Mutational Analysis of a Helical Minibinder Against the Ribosomal Protein bS20

The target was the small ribosomal subunit protein bS20 from an unclassified gammaproteobacterium, possibly a single domain of it. This protein binds 16S ribosomal RNA, and it is accordingly rich in lysine and arginine.

Target sequence: MANTKQAEKRNRQNEKNRQNNKWQISRMRTAIKNVRLQIAAKDYAESMNAFKIATSFIDRLESKGKIHCNTAARLKSRLNAAIKALLPVADAS

The binder was a minibinder of 91 residues with three helices.

Starting design: DDEEEIEELREELREEEEKASELYRESLRKVRRSGDRRYERKLRKLRRLQREVVREVLSDEDPDLLLLAIMFIAIFRIAIRALMEEYEAEQ

Every structure and every binding outcome described here was computed, not measured, and whether any of these designs binds in reality is unknown.

The site lay mostly on helices of the target and offered two kinds of surface. One was greasy, lined by target residues such as Ile32, Val35, Phe51, Ile58, Leu75, Leu79 and Ala82. The other was positively charged, with target Arg29, Arg36, Arg74 and Arg78 on the helices and Lys64 and Lys66 near a loop. In the starting model, the third helix of the binder supplied most of the hydrophobic contacts, through residues such as Leu67, Met71, Phe72, Ile75 and Ile78. Binder residues Glu12 and Glu16 on the first helix, and Glu52 and Glu56 on the second, paired with target arginines. Each mutant below was compared with the incumbent, the best design at that point, which at first was the starting design.

1. The first mutant carried Leu49Asn. Leu49, on the second helix of the binder, rested against target Arg78. If this replacement was introduced, the predicted verdict for binding was no change, and the incumbent stayed. Asn49 still lay against Arg78, and neighbouring Glu52 gained contact with the same arginine. The long arginine side chain could probably accommodate either a greasy or a polar partner.

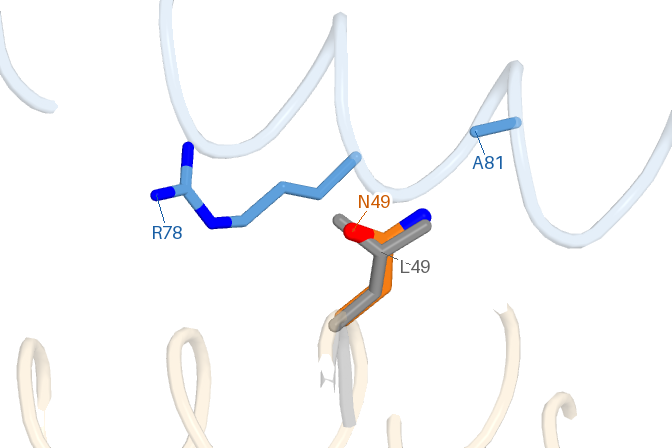
Close-up of Leu49Asn in the binder (old side chain gray, new one orange) beside target residues Arg78 and Ala81 (blue). Here and below, any dashes link polar atoms that lie close in one sampled model; only those that persist from model to model count as bonds in the text.

2. The replacement Val53Asp lay one turn further along the second helix, where Val53 touched target Leu75 and Arg78. Val53Asp: predicted binding held steady versus the incumbent, which was retained. Asp53 kept both contacts and added a salt bridge with Arg78. The new charge pairing plausibly offset the loss of a hydrophobic side chain.

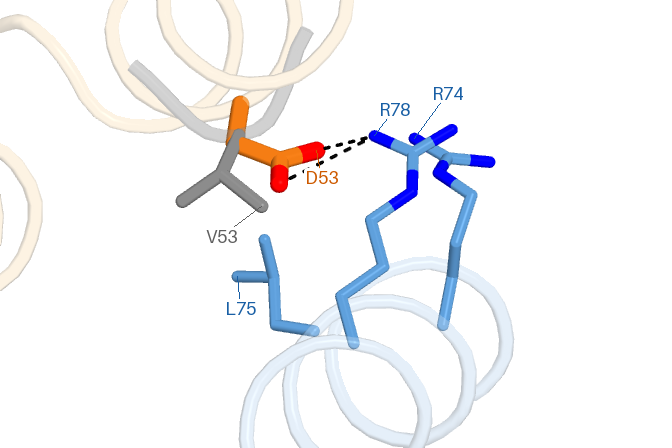
Close-up of Val53Asp in the binder with target residues Arg74, Leu75 and Arg78.

3. In the next mutant, Leu68Val shortened a side chain on the third helix that had packed against target Phe57 and Ile58. The replacement was worth a look, because it was predicted not to move binding in either direction; the incumbent stood. Val68 met target Leu61 instead of its former partners, while Leu46 of the binder gained contact with target Ala82. The shorter side chain was still hydrophobic, which may be why it was tolerated.

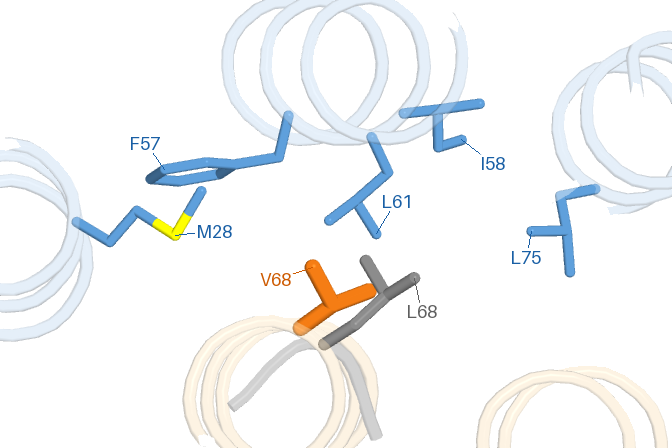
Close-up of Leu68Val in the binder with target residues Met28, Phe57, Ile58, Leu61 and Leu75.

4. Phe76Tyr added a hydroxyl group to a third-helix ring that sat against target Ala82. Applied to this binder, the replacement was predicted to be neutral for binding the target, and it was not carried forward. Tyr76 kept the contact with Ala82, and its side chain formed a hydrogen bond to the backbone of target Arg78. That bond may have paid for placing a polar group there.

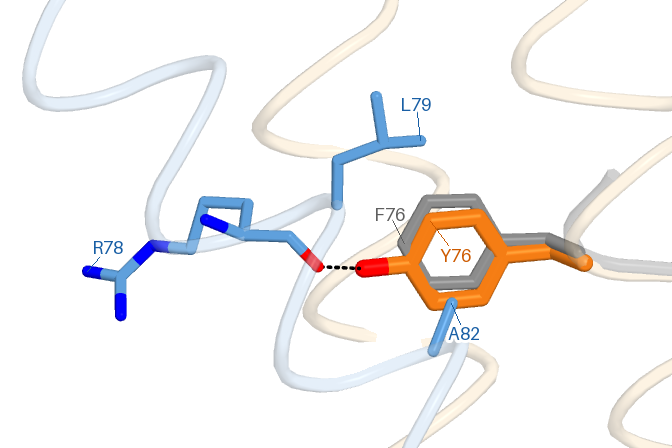
Close-up of Phe76Tyr in the binder with target residues Arg78, Leu79 and Ala82.

5. The same position was then tested with Phe76Val, which removed the ring that had touched target Ala82. If Phe76Val was introduced, binding was again predicted to stay as it was, so the incumbent was unchanged. Val76 made only a faint contact with Ala82, while Leu46 and Leu49 of the binder gained contacts with target Ala82 and Ala81. These small gains nearby may have compensated for the lost bulk.

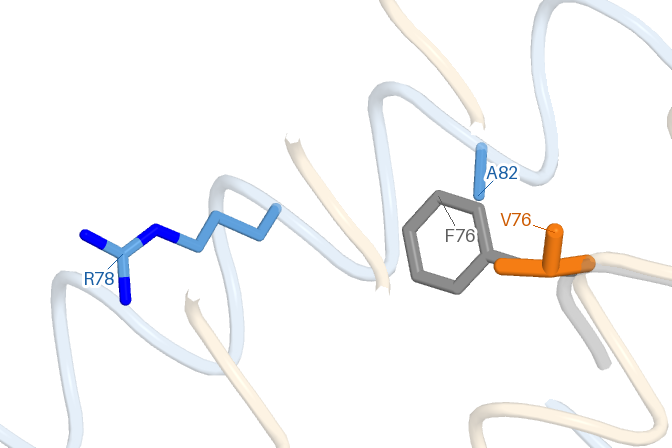
Close-up of Phe76Val in the binder with target residues Arg78 and Ala82.

6. Ile75Arg placed a long, charged side chain on the third helix, where Ile75 had packed against target Phe51 and Leu79. Ile75Arg: predicted binding deteriorated severely versus the incumbent, and the mutant was dropped. The model gave no placement reliable enough for its contacts to be read. A likely reason is that a positive charge was poorly suited to a hydrophobic pocket.

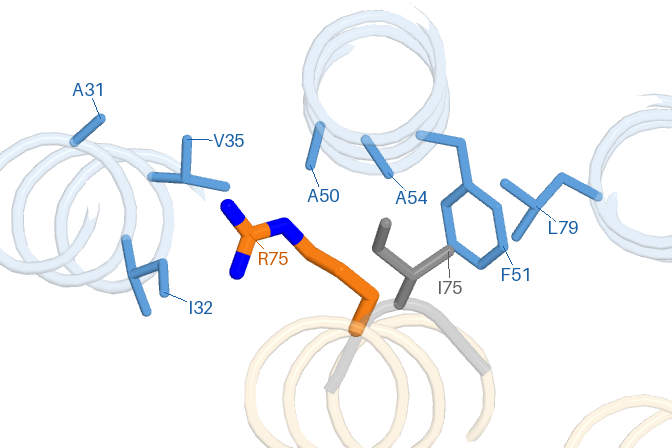
Close-up of Ile75Arg in the binder with target residues Ala31, Ile32, Val35, Ala50, Phe51, Ala54 and Leu79.

7. Two replacements were made together, Val57Leu and Asp64Asn. Val57 touched target Leu75, whereas Asp64 touched Phe57 and Leu61 and formed salt bridges with Lys64 and Lys66 of the target. The pair was worth a look, because it was predicted to leave binding where it was, and the incumbent remained. Leu57 kept its contact and Asn64 kept the two hydrophobic ones, but the salt bridges at position 64 vanished, as did that between Asp62 of the binder and target Lys66. The contacts did not show what made up for this, and the two effects could not be separated.

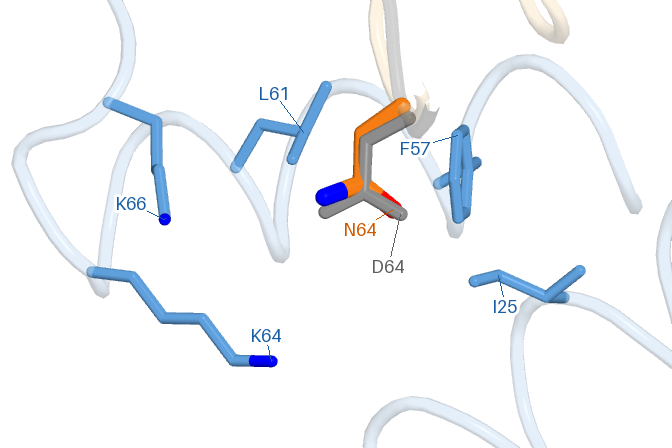
Close-up of Asp64Asn in the binder with target residues Ile25, Phe57, Leu61, Lys64 and Lys66.

8. Phe72Tyr altered a ring on the third helix that lay among target Ile58, Leu75 and Leu79. Applied to this binder, the replacement was predicted to be detrimental to binding the target, and the incumbent was kept. Tyr72 held all three contacts and its side chain gained a hydrogen bond to the backbone of Leu75. The added hydroxyl probably cost more in these hydrophobic surroundings than the bond returned.

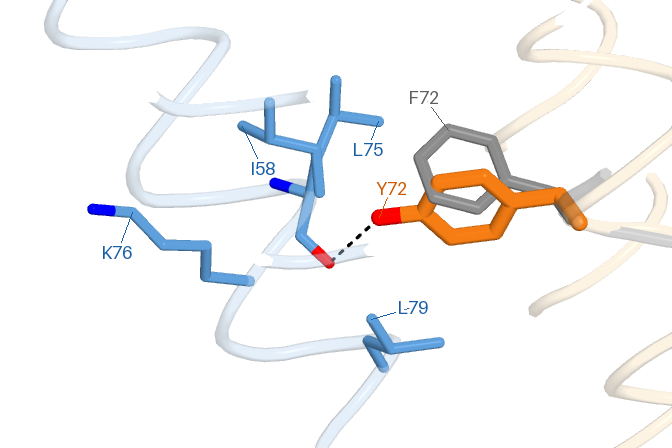
Close-up of Phe72Tyr in the binder with target residues Ile58, Leu75, Lys76 and Leu79.

9. Glu16Ser exchanged an acid on the first helix, salt-bridged to target Arg36, for a small polar residue. If Glu16Ser was introduced, the verdict for binding was a prediction of no change, and the incumbent stood. Ser16 still reached Arg36 through a hydrogen bond. This remaining polar contact may have been enough to offset the lost charge.

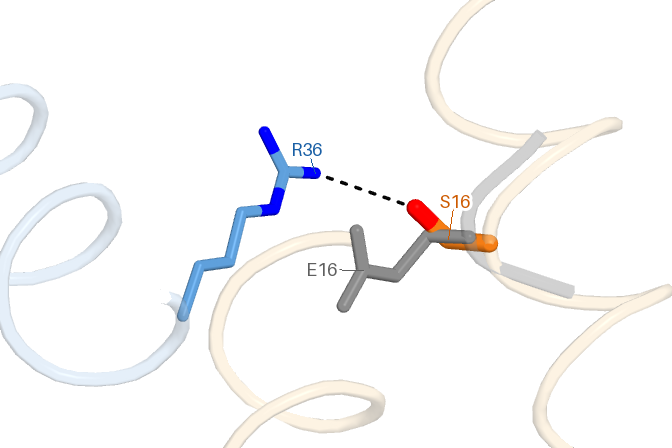
Close-up of Glu16Ser in the binder with target residue Arg36.

10. Met71Ser cut back a central side chain of the third helix that had touched target Met28, Ala31, Ile32, Ala50 and Ala54. Met71Ser: predicted binding held level with the incumbent, which was not replaced. Ser71 kept only Met28 and Ile32. Leu46 and Leu49 of the binder gained contacts with target Ala82 and Ala81, which may have balanced part of the loss, although such a mild result was not fully explained by the contacts.

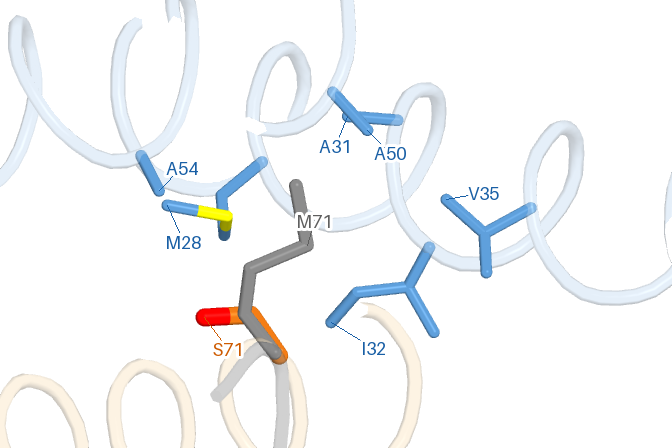
Close-up of Met71Ser in the binder with target residues Met28, Ala31, Ile32, Val35, Ala50 and Ala54.

11. Phe72Ile and Ile75Phe were introduced together, moving the aromatic ring from position 72 to position 75. Phe72 had touched target Ile58, Leu75 and Leu79, and Ile75 had touched Phe51 and Leu79. The pair was worth a look, because its predicted effect on binding was nil; neither replacement was carried forward. Ile72 barely reached Leu79, while Phe75 met Ala50, Phe51, Leu79, Ala82 and Ile83. Hydrophobic contact lost at one position was plausibly regained at the other.

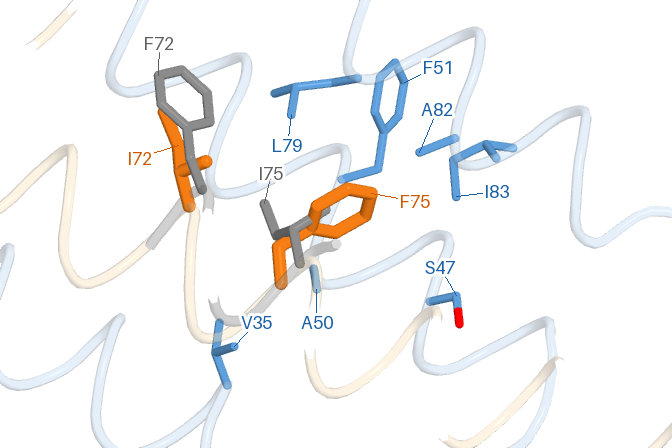
Close-up of Ile75Phe and Phe72Ile in the binder with target residues Val35, Ser47, Ala50, Phe51, Leu79, Ala82 and Ile83.

12. Another pair, Phe72Val and Ile78Ala, trimmed two side chains of the third helix. Phe72 had the contacts described above, and Ile78 touched target Val35, Gln38, Ile39, Tyr44, Ser47 and Leu86. Applied to this binder, the pair was predicted to be beneficial for binding the target, and it became the new incumbent. Val72 only grazed Leu79, and Ala78 kept just Ile39 and Leu86. The contacts therefore did not explain the gain. Relief of crowding was one possibility, but the share of each replacement remained unknown.

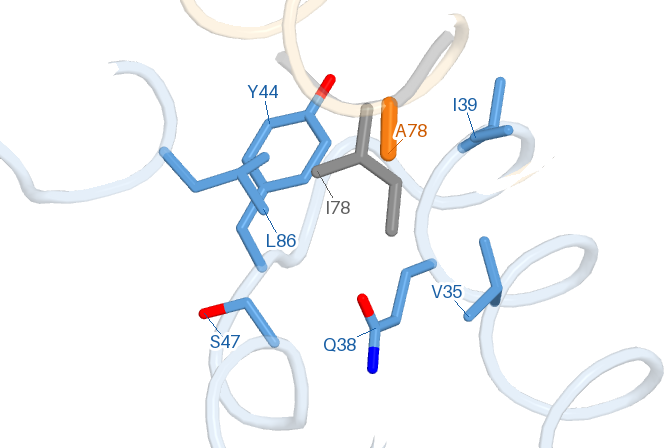
Close-up of Ile78Ala in the binder with target residues Val35, Gln38, Ile39, Tyr44, Ser47 and Leu86.

13. With Val72 and Ala78 in place, Glu12Arg reversed the charge of a first-helix residue that formed salt bridges with target Arg29 and Arg36. If Glu12Arg was introduced, the predicted verdict was a large impairment of binding, and the incumbent held. Arg12 lay close to Arg29, like charge facing like. Repulsion in place of attraction was the probable cause.

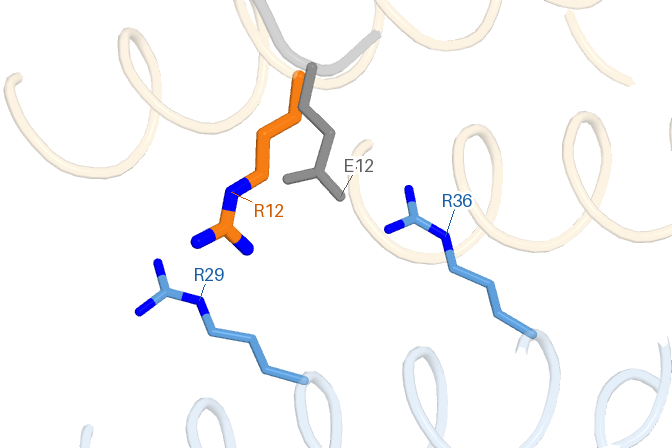
Close-up of Glu12Arg in the binder with target residues Arg29 and Arg36.

14. Glu16Tyr replaced the other first-helix acid, salt-bridged to target Arg36, with a large aromatic residue. Glu16Tyr: predicted binding deteriorated greatly versus the incumbent, which was retained. Tyr16 still formed a hydrogen bond to Arg36, but Met71 of the binder lost target Ala31 and Ala50. Because the small Ser16 had been tolerated in the earlier background, the bulk of tyrosine was a likelier culprit than the lost charge alone.

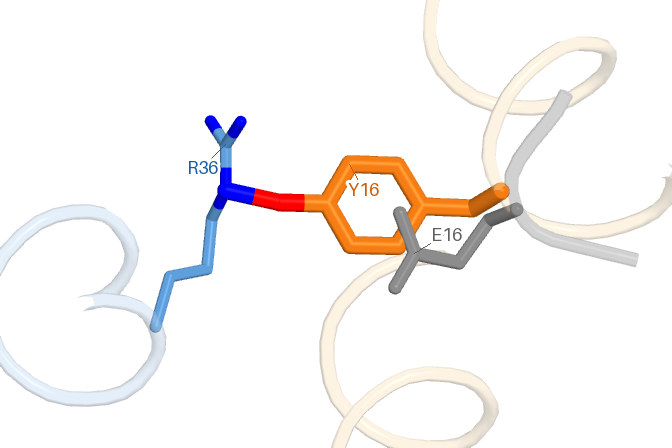
Close-up of Glu16Tyr in the binder with target residue Arg36.

15. Glu12Tyr put the same aromatic residue at position 12, again in place of the salt bridges with target Arg29 and Arg36. The replacement was worth a look, because it was predicted to impair binding severely; the incumbent stayed. Tyr12 rested against Arg29, and the whole binder shifted in its modelled pose. The loss of negative charge opposite two arginines fitted this result, as it had fitted that of Glu12Arg.

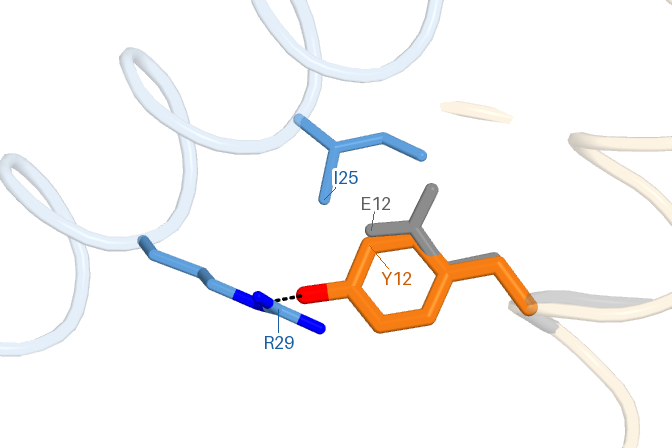
Close-up of Glu12Tyr in the binder, with the old binder laid onto the new pose, and target residues Ile25 and Arg29.

16. Asp64Glu and Met71Leu were combined. Asp64 touched target Phe57 and Leu61 and bridged to Lys64 and Lys66, while Met71 sat among Met28, Ala31, Ile32, Ala50 and Ala54. Applied to this binder, the pair was predicted to be neutral for binding the target, and the incumbent was kept. Glu64 preserved every contact of Asp64, and Leu71 lost only Ala50. Such conservative changes in charge and greasiness were consistent with a level result.

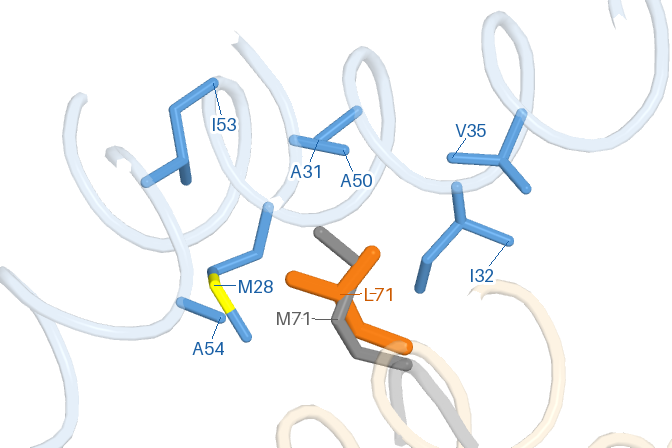
Close-up of Met71Leu in the binder with target residues Met28, Ala31, Ile32, Val35, Ala50, Ile53 and Ala54.

17. Asp64Glu was then tested alone, with the same starting contacts at position 64. If Asp64Glu was introduced without Met71Leu, the verdict for binding was a predicted improvement, and the mutant became the incumbent. Glu64 kept its salt bridges with target Lys64 and Lys66 and its contact with Leu61, and it also met Gln24 and Met28. The longer acid probably reached more of the target without giving up its charge. Set beside the previous mutant, the result suggested that Met71Leu had cancelled the benefit.

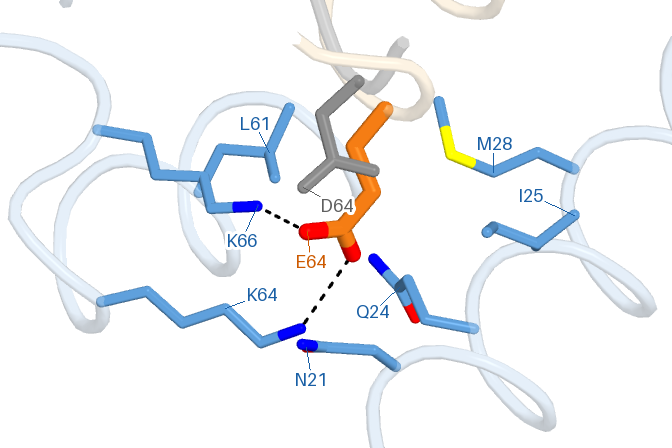
Close-up of Asp64Glu in the binder with target residues Asn21, Gln24, Ile25, Met28, Leu61, Lys64 and Lys66.

18. Leu49Phe and Leu68Ala were introduced together into this new incumbent, where Leu49 touched target Arg78, Ala81 and Ala82, and Leu68 touched Ile58 and Leu61. Leu49Phe with Leu68Ala: binding was predicted to deteriorate versus the incumbent, which stood. Phe49 lost Ala82, and Ala68 met only Phe57. Poorer hydrophobic contact at both positions was a plausible reason, but the two could not be told apart.

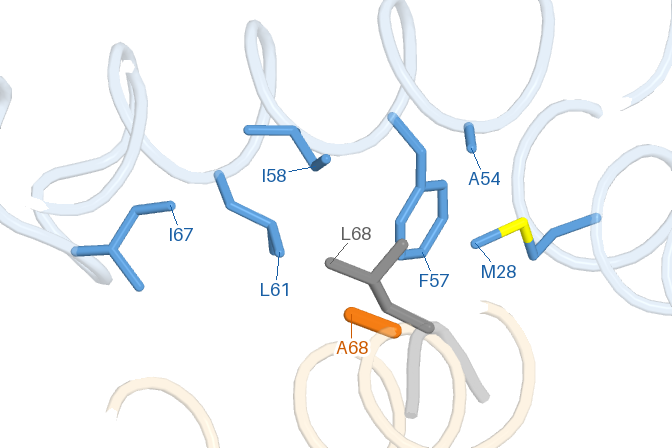
Close-up of Leu68Ala in the binder with target residues Met28, Ala54, Phe57, Ile58, Leu61 and Ile67.

19. Leu49Asn was tried again, now in the background where Leu49 touched target Arg78, Ala81 and Ala82. The replacement was worth a second look, because this time it was predicted to impair binding, and the incumbent was kept. Asn49 made only faint contact with Arg78 and Ala81. In the starting design Leu49 had touched Arg78 alone, so there was probably more hydrophobic contact to lose here.

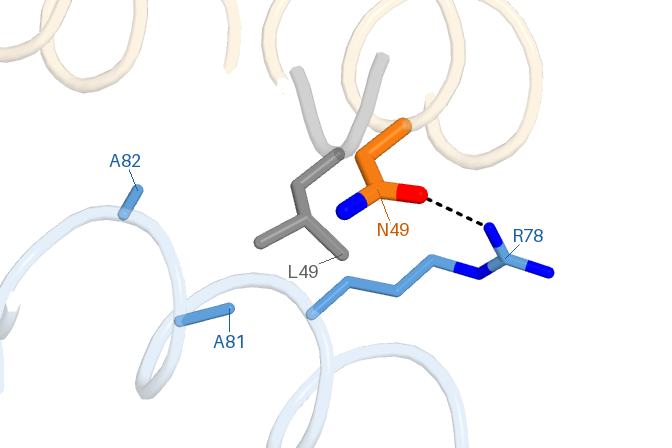
Close-up of Leu49Asn in the binder with target residues Arg78, Ala81 and Ala82.

The best design was therefore the mutant carrying Asp64Glu, Phe72Val and Ile78Ala, and it was predicted to bind far better than the starting design.

Final design: DDEEEIEELREELREEEEKASELYRESLRKVRRSGDRRYERKLRKLRRLQREVVREVLSDEDPELLLLAIMVIAIFRAAIRALMEEYEAEQ

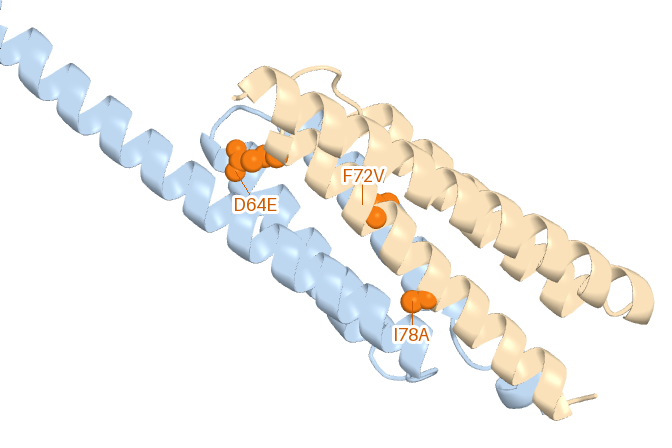
The whole final complex, with the target in pale blue, the binder in pale orange and the side chains that differ from the start as orange spheres.

Taken together, the predictions favored a binder that matched the two surfaces of bS20 separately. Opposite target Arg29 and Arg36, position 12 needed an acid, since both arginine and tyrosine there were predicted to be far worse. Position 16 was more permissive: serine was tolerated in the starting design, but bulky tyrosine was strongly disfavored later. Near target Lys64 and Lys66, glutamate at position 64 was the best choice found. Asparagine there was tolerated alongside Val57Leu, so the charge was not shown to be indispensable.

Along the third helix, the predictions favored hydrophobic side chains of suitable size over sheer bulk. Position 75 had to stay uncharged; phenylalanine was accepted there when paired with Phe72Ile, whereas arginine was strongly disfavored. Position 72 did not suit tyrosine, and valine there was favored together with alanine at position 78, although neither was tested alone. Methionine at position 71 was best kept beside Glu64, even though serine had been tolerated in the starting design. Position 68 accepted valine, while alanine was tested only in a pair that fared worse. Position 76 accepted both tyrosine and valine.

On the second helix, leucine at position 49 mattered once it reached target Ala81 and Ala82, and aspartate was tolerated at position 53 beside target Arg78. The predictions thus advised keeping acids opposite the basic residues, keeping positive charge and unneeded polar groups out of the greasy groove, and testing a replacement again once its surroundings had changed.